User: The target is a DUF946 domain-containing protein from Pseudonocardiaceae: MSEIQEVRPVEHADLGGEPTLLVGTTSTFKWVWSDSESGSRRDVTIWRPQPTDGYQLVGDYAQGNYNKHPNATAITVKSVNDGNSPHPILMAPQRYVQIWKDKGSRGKHNGAIWFPEPPDGYVSLGYVATKGFSAPKNLNYACIRRDWAREAGVGPSVWSDAKSGADEAVTAYPIIGVSAAFVAQGNYDKWVGTAWQLNLQSAHEPELG
The starting antibody Fv, with heavy (HC) and light (LC) chains each numbered sequentially: VH: EVQLVESGGGLIQPGGSLRLSCAASGFTISNYSMSWVRQAPGKGLEWVSVIKRSGTTHYADSVKGRFTISRDNSKNTLYLQMSSLRAEDTAVYYCARLRNGTFLYWGQGTMVTVSS VL: DIQMTQSPFTLSASVGDRVTITCRASQSVDAELNWYQQKPGKAPKLLIYAAAVPESGVPSRFSGSESGTDFTLTISSLQPEDFATYYCQQDYDKPYTFGQGTKVEIK

Predicted starting complex, target first:
């Protein structure tokens, strides 16, 4: 059994405590999809982090190779004292929007990449993938209330499907500040979207009001 | 805003030729798969042809060898060259931008009537 | 070619009714099924893609589901603007094919 290792366990002092967000980690993953045999210029394997202890998923890990043993640590989240809030810190996505599917590629496995679309007032950190083309089900994905998030940069692309033969283009970028999470867009250009990371300090007040 | 505007429809005799145009704005057509879909009067939708962003083309069997899809990236325009037209080609022709096989954006269509 | 068989061809309904339209594929299409609405004189409009995912801006009364090769579009409470023709379409393989259409008419 793979062990979940929390990076910063927070001591639970329930002395009439206010809702708060805990950050955990996991190095336990399940394989989701890879572009193997596509003929693309670059390689990717996408892994699903496996949170425990009531922690929730905030994105899949895009590994820029085919190594069968992912060497990464994924961020996970859990809210505390939040059960009676009309606007909880964590909410499920309202739907999953398909960013890309590998239709037309020479790849061995059918797969797709999805944006977990947050409800109003929330953001999503990382994107997720599926084996096959159906929308994800039962992921226990957590969107983050906007006051617990701040904008993030992205790193150099981890992967694109260039020369895969797929009908549509995609490029994946790691999120700076969210370990083992990625965003993706349907082209080969520099990232132009907005990426998000957690804001754990006095971030619950709007910065630009 | 994405817009697709078809033109070039009209009345033509059987055996004739006609070129349809689809002017695109709000996006670069070479970055997307583009398609023609037709609808005969009072009938359902029929896919006609696609040009993938790679430039690869595919055709419905009913038009293969008679119709040619192409694009002019400098004019941001999609074309359908139709030849050896038949009465059964009579339809409204729609230009569409695809999202991986889904017809997401449509023009308003241009009518082609093939009759003697 | 993959055949898409819609039923019914015509459906009479009243405002507020729950409407169900079915589409059967001649083979598995792996959730690659889309639903469109078309009003007279207008281009089709995408409602549902990937069998069950609503397109942005589509009212919540529209939903899609799949079971094997059977696909369903449901309108939970029909509104006056929903009287239209509905088409399913598979994008699993070329040629892309549409169902014959279902015309939803006022009763």
């Amino acid at each position: 059994m793979s062990e979940i290792q929390e990076v910063r366990p927070v001591e639970h002092a329930d002395l009439g405590g206010e809702p708060t967000l805990l950050v955990g980690t996991t190095s336990t993953f399940k394989w989701v999809w890879s572009d193997s045999e596509s003929g693309s210029r670059r390689d990717v394997t996408i892994w699903r982090p496996q949170p425990t202890d009531g922690y929730q998923l905030v994105g899949d890990y895009a590994q820029g190779n085919y190594n069968k043993h992912p060497n990464a640590t994924a961020i996970t989240v859990k809210s505390v004292n939040d059960g009676n809030s009309p606007h909880p810190i964590l909410m499920a996505p309202q739907r999953y929007v398909q960013i890309w599917k590998d239709k037309g590629s020479r790849g061995k496995h059918n797969g797709a990449i999805w944006f977990p679309e947050p409800p109003d007032g929330y953001v999503s950190l990382g994107y997720v993938a599926t084996k096959g083309f159906s929308a994800p089900k039962n992921l226990n994905y957590a969107c983050i209330r906007r006051d617990w998030a701040r904008e993030a940069g992205v790193g150099p692309s981890v992967w694109s499907d260039a020369k895969s033969g797929a009908d549509e283009a995609v490029t994946a970028y790691p999120i700076i500040g969210v370990s083992a999470a990625f965003v993706a867009q349907g082209n080969y250009d520099k990232w132009v979207g907005t990426a998000w990371q957690l804001n754990l300090q006095s971030a619950h007040e709007p910065e630009l009001g | 805003e994405v817009q697709l505007v078809e033109s070039g429809g009209g009345l033509i005799q059987p055996g004739g030729s006609l070129r349809l145009s689809c002017a695109a704005s709000g996006f670069t057509i070479s970055n997307y798969s583009m398609s023609w879909v037709r609808q005969a009067p009072g009938k359902g939708l029929e896919w006609v042809s696609v040009i993938k962003r790679s430039g690869t083309t595919h055709y419905a069997d009913s038009v293969k060898g008679r119709f040619t899809i192409s694009r002019d990236n400098s004019k941001n325009t999609l074309y359908l060259q139709m030849s050896s037209l038949r009465a059964e080609d009579t339809a409204v022709y729609y230009c569409a931008r695809l999202r991986n096989g889904t017809f997401l954006y449509w023009g308003q269509g241009t009518m082609v009537t093939v009759s003697s | 070619d993959i055949q898409m068989t819609q039923s019914p061809f015509t459906l009479s309904a009243s405002v507020g009714d729950r409407v169900t339209i079915t589409c059967r594929a001649s083979q598995s299409v792996d959730a690659e099924l889309n639903w469109y609405q078309q009003k007279p004189g207008k281009a089709p409009k995408l409602l549902i893609y990937a069998a069950a995912v609503p397109e942005s801006g589509v009212p919540s009364r529209f939903s899609g589901s799949e079971s094997g090769t059977d696909f369903t579009l449901t309108i939970s409470s029909l509104q006056p603007e929903d009287f239209a023709t509905y088409y399913c379409q598979q994008d699993y393989d070329k040629p892309y094919t549409f169902g014959q259409g279902t015309k939803v008419e006022i009763k």
Where is the site?

Model: It covers the target's strand residues Gln94 to Lys101, plus loops carrying Lys103, Phe133 to Ala135, Asp161 and Ala166 to Ala169. All structures and outcomes here are computed, and none has been tested experimentally.

User: What does LC D91H do? Asp91 in CDR-L3 forms a salt bridge with target Lys101.

Model: Computed binding goes down sharply, and no reliable pose emerges. The lysine probably needs a negative partner, which histidine cannot supply.

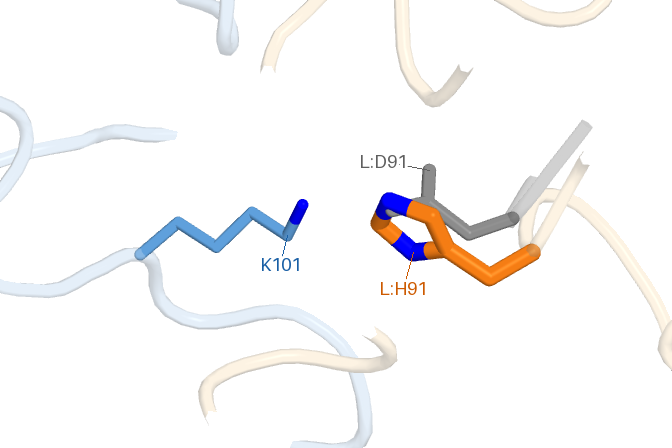
LC D91H near target Lys101, with the old side chain gray, the new one orange and the target blue. Only one of the repeated predictions is pictured each time, with dashes for its possible hydrogen bonds; the discussion ignores those that don't recur across predictions.

User: And HC N100E? Asn100 in CDR-H3 rests against target Lys101 and makes backbone hydrogen bonds with it and Glu168.

Model: The modelled interface deteriorates badly, leaving the pose uncertain. Glutamate adds length and a negative charge near target Asp167 and Glu168, and either could be responsible.

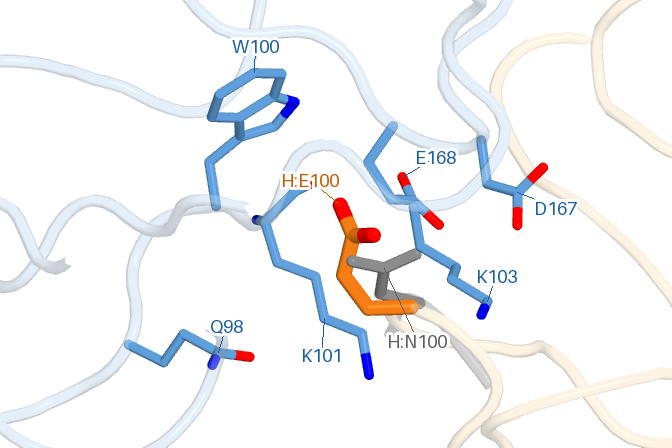
HC N100E among target Lys101, Asp167 and Glu168.

User: What about neutral HC N100Q at the same position?

Model: It also comes out far behind in the prediction. Gln100 packs against target Trp100, Lys101 and Glu168 but loses the backbone bond to Glu168. Extra length alone seems enough to upset the fit.

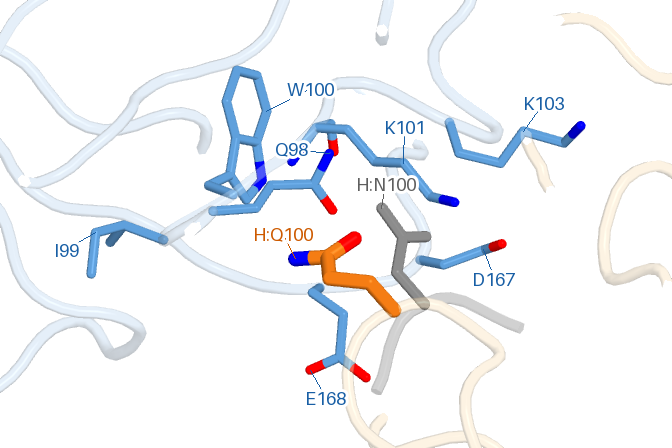
HC N100Q beside target Trp100, Lys101 and Glu168.

User: HC Ser33 in CDR-H1 only grazes target Asp167 and Glu168. How does S33N fare?

Model: Computed binding is about level, so the starting design remains the current lead. Asn33 is just as peripheral, although HC Arg53 loses its salt bridge to target Asp161 and its bond to the Glu168 backbone.

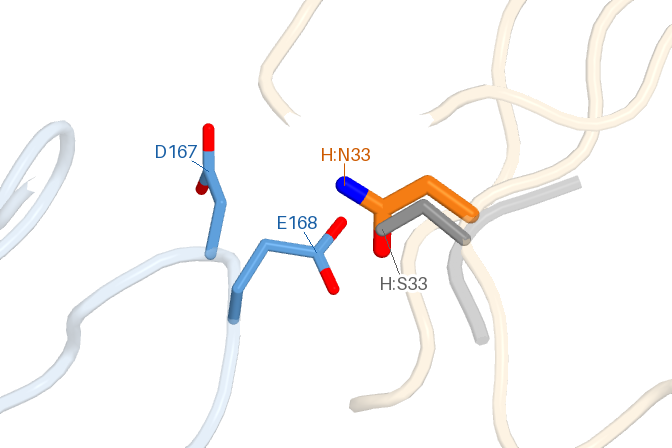
HC S33N next to target Asp167 and Glu168.

User: LC Tyr49, a framework residue, lies against target Gln98 and hydrogen-bonds to its backbone. What happens with Y49W?

Model: It is predicted to weaken binding greatly, with no dependable pose. Tryptophan is bulkier and lacks the hydroxyl that likely makes that bond.

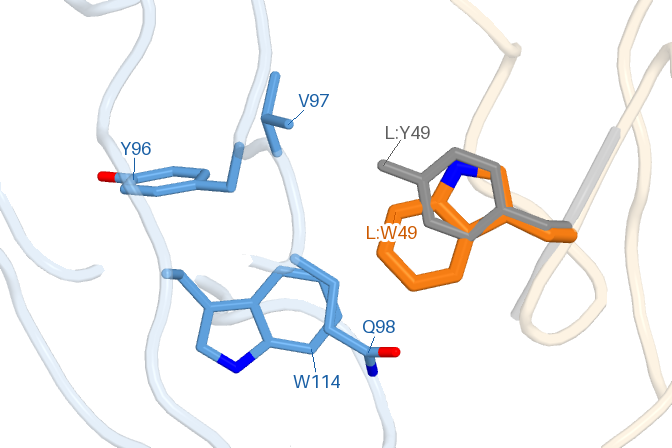
LC Y49W, laid onto the earlier design's pose, near target Val97 and Gln98.

User: Suppose HC S33R, R53Y and R99T come together. Ser33 and Arg99 skim target Glu168. Arg53 in CDR-H2 pairs with Asp161 and hydrogen-bonds to Tyr188 and the backbone of Ala166 to Glu168.

Model: This mutant is expected to reduce affinity severely and cannot be placed with confidence. Removing arginine from an acidic loop is a plausible cause, but the substitutions cannot be separated.

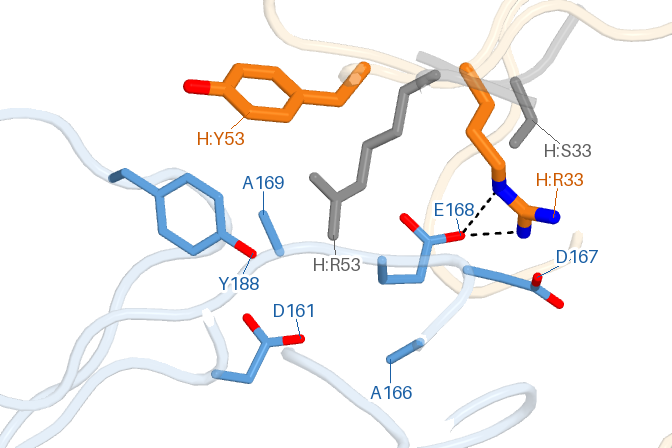
HC R53Y and S33R by target Asp161, Asp167 and Glu168.

User: How about HC R53H and N100D with LC Y49L? The old residues reach the target's acidic loop, Lys101 and Gln98, respectively.

Model: Computed binding drops steeply, again without a trustworthy pose. Several hydrogen-bonding side chains change at once, so none can be singled out.

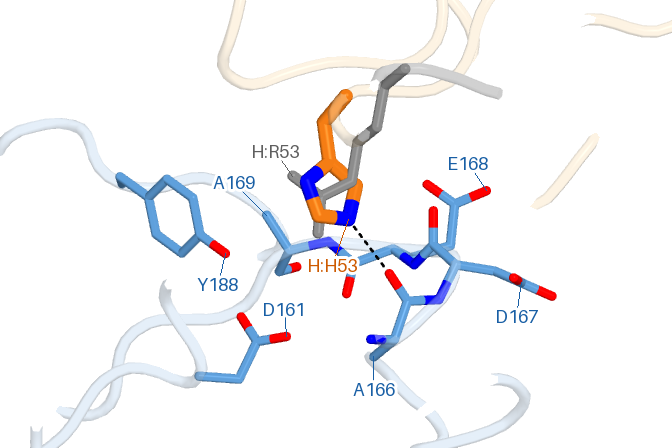
HC R53H facing target Asp161, Glu168 and Tyr188.

User: LC Tyr92 in CDR-L3 makes a backbone hydrogen bond to target Lys103. What does Y92H do?

Model: The modelled interface improves, and this mutant becomes the current lead. His92 keeps the same bond, so the contacts do not explain the gain.

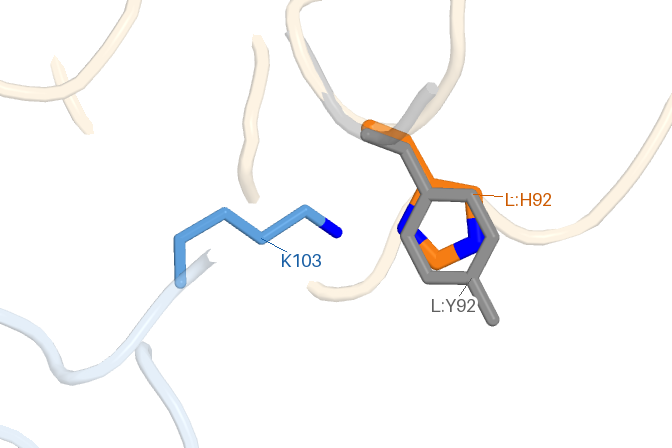
LC Y92H alongside target Lys103.

User: What if that lead takes HC R99Y with LC Y49W and S56I? Arg99 brushes target Glu168, Tyr49 holds Gln98, and Ser56 in CDR-L2 just reaches Arg95.

Model: The mutant falls far behind in the prediction, its pose unresolved. Y49W did similar damage alone and may account for this.

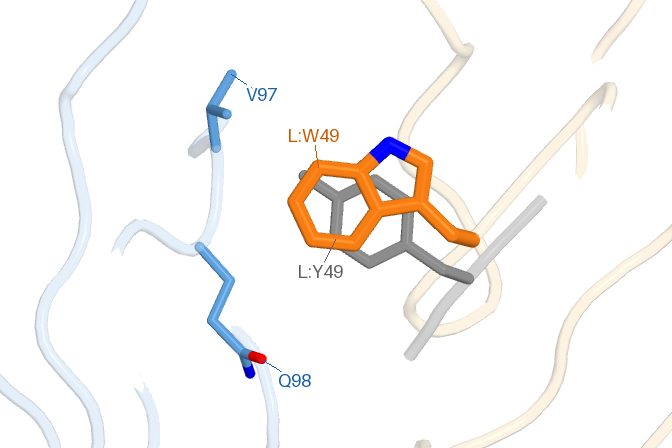
LC Y49W with target Val97 and Gln98.

User: And HC R53L with LC Y49L and S56E, at the positions facing the target's acidic loop, Gln98 and Arg95?

Model: The modelled interface deteriorates greatly. Both leucines still pack, but the polar bonds of Arg53 and Tyr49 vanish, which probably outweighs a new salt bridge from LC Glu56 to target Arg95. Glu56 also sits near the like-charged target Glu117.

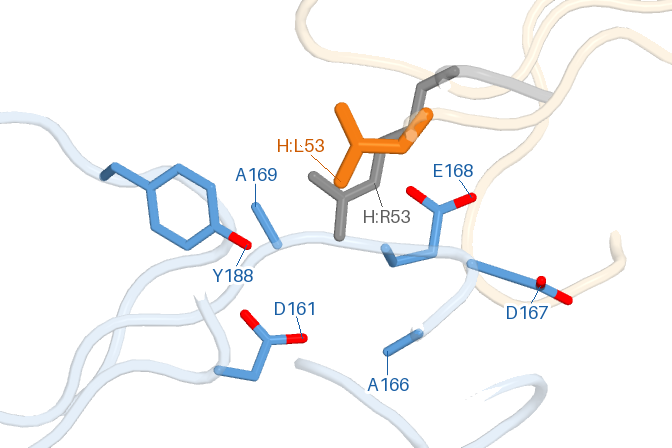
HC R53L against target Asp161, Glu168 and Ala169.

User: Consider HC R99F with LC A31S and K94Y. Arg99 skims target Glu168, Ala31 in CDR-L1 packs against Ser134, and Lys94 in CDR-L3 has no lasting contact.

Model: Together they are expected to enhance affinity, and all join the current lead. Phe99 lightly touches target Gln98, Ile99 and Glu168, Ser31 stays against Ser134, and Tyr94 makes no stable contact. Such small shifts do not reveal which substitution helps.

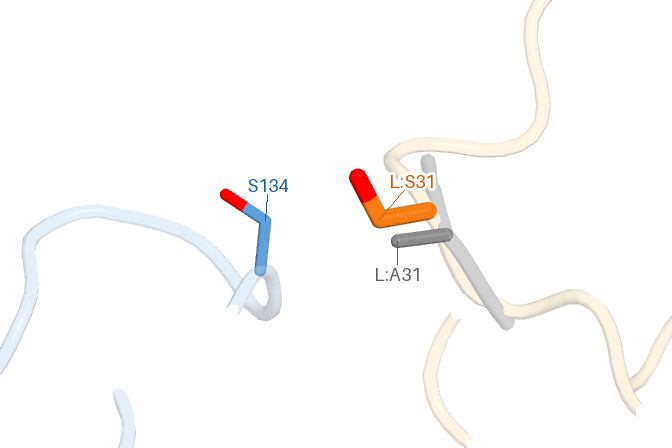
LC A31S beside target Ser134.

User: What about LC H92Q, where histidine has the backbone bond to target Lys103?

Model: Computed binding goes down. Gln92 keeps that bond and adds another to Lys103, and the HC Arg53 bridge to target Asp161, absent in the current lead, returns. More contacts evidently need not mean a better design, and the cause is unclear.

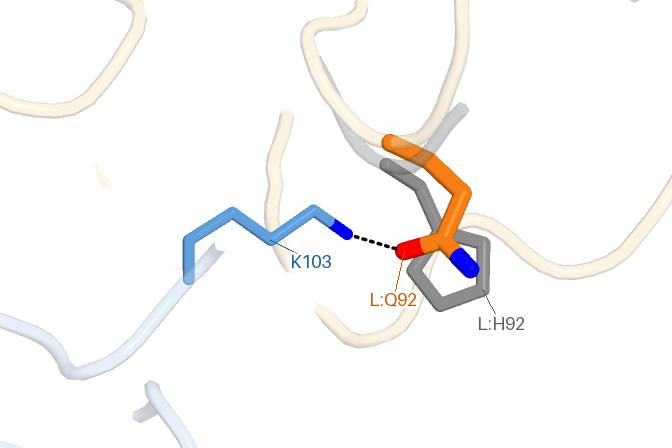
LC H92Q next to target Lys103.

User: How does LC Y49N compare with the tyrosine on target Gln98?

Model: It is predicted to weaken binding. Asn49 loses steady contact, probably being too short. HC Asn100 picks up contacts with target Gln98, and HC Arg53 regains Asp161, without making up the loss.

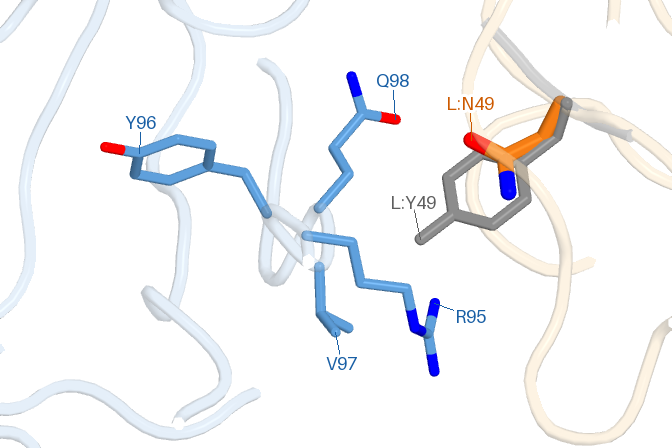
LC Y49N near target Arg95 to Gln98.

User: Take HC Y32H with LC A52T and P54W. Tyr32 in CDR-H1 and Ala52 in CDR-L2 have no lasting contacts, while Pro54 makes a backbone hydrogen bond to target Arg95.

Model: This mutant comes out ahead in the prediction and becomes the current lead. Trp54 keeps the bond and packs against target Gln94 and Arg95, Thr52 grazes Ala135, and His32 stays out of contact. LC Ser56 now hydrogen-bonds to Arg95, and HC Arg53 recovers Asp161. The broad indole ring may help by covering long side chains, though its effect is not isolated.

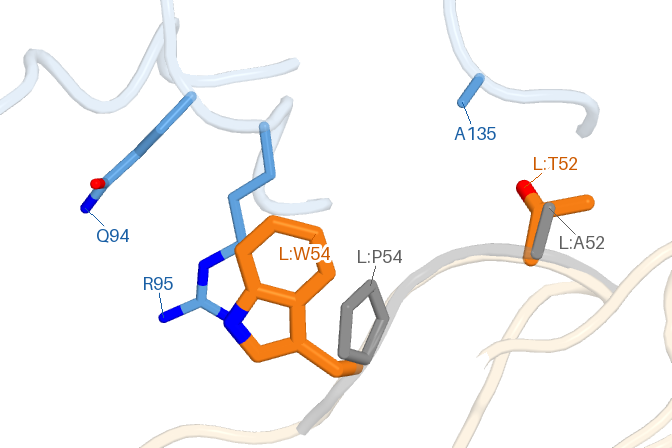
LC P54W and A52T with target Gln94, Arg95 and Ala135.

User: With LC Ser56 bonded to target Arg95, what does S56T do?

Model: Computed binding is essentially unchanged, so serine stays. Threonine keeps the bond, presumably through its own hydroxyl.

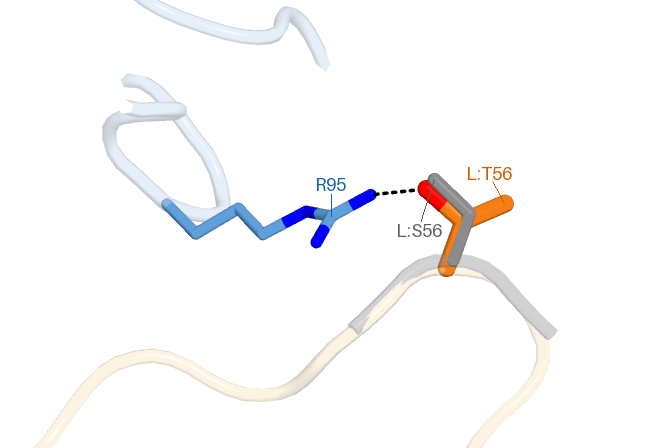
LC S56T by target Arg95.

User: Which design is best overall?

Model: The one carrying HC Y32H and R99F with LC A31S, A52T, P54W, Y92H and K94Y: VH: EVQLVESGGGLIQPGGSLRLSCAASGFTISNHSMSWVRQAPGKGLEWVSVIKRSGTTHYADSVKGRFTISRDNSKNTLYLQMSSLRAEDTAVYYCARLFNGTFLYWGQGTMVTVSS VL: DIQMTQSPFTLSASVGDRVTITCRASQSVDSELNWYQQKPGKAPKLLIYAATVWESGVPSRFSGSESGTDFTLTISSLQPEDFATYYCQQDHDYPYTFGQGTKVEIK
It is far ahead of the start in the prediction, with a confidently modelled interface in which LC Ser31 also hydrogen-bonds to target Ser134.

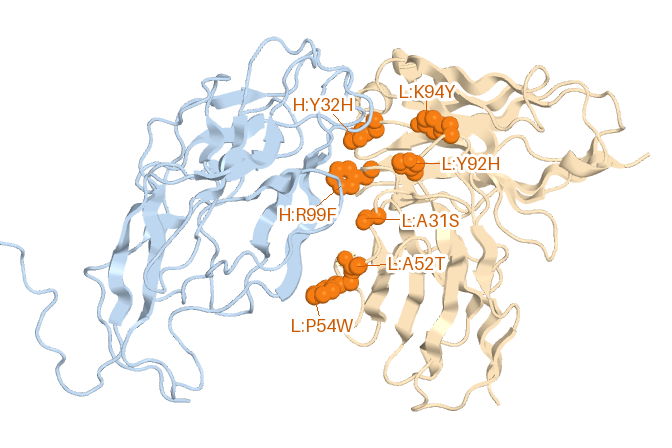
The final complex, with the target pale blue, the binder pale orange and substituted side chains as orange spheres.

User: What does this target want from a binder?

Model: The predictions favor matching its charged patches. LC Asp91 and Glu32 meet target Lys101, with Glu32 also reaching Lys103, while HC Lys52 and Arg53 meet Asp167 and Asp161. Between these patches they favor a short, neutral asparagine at HC 100, and against target Gln98 a tyrosine at LC 49, which both packs and hydrogen-bonds.

Gains come around that core: histidine at LC 92 and, only as parts of combinations, aromatics at HC 99 and LC 54 and serine at LC 31. Either serine or threonine suits LC 56.

The predictions argue against removing the charge at LC 91, lengthening HC 100, or replacing LC Tyr49 with something bulkier or shorter. Replacing HC Arg53 also looks risky, though it is only tried alongside other substitutions.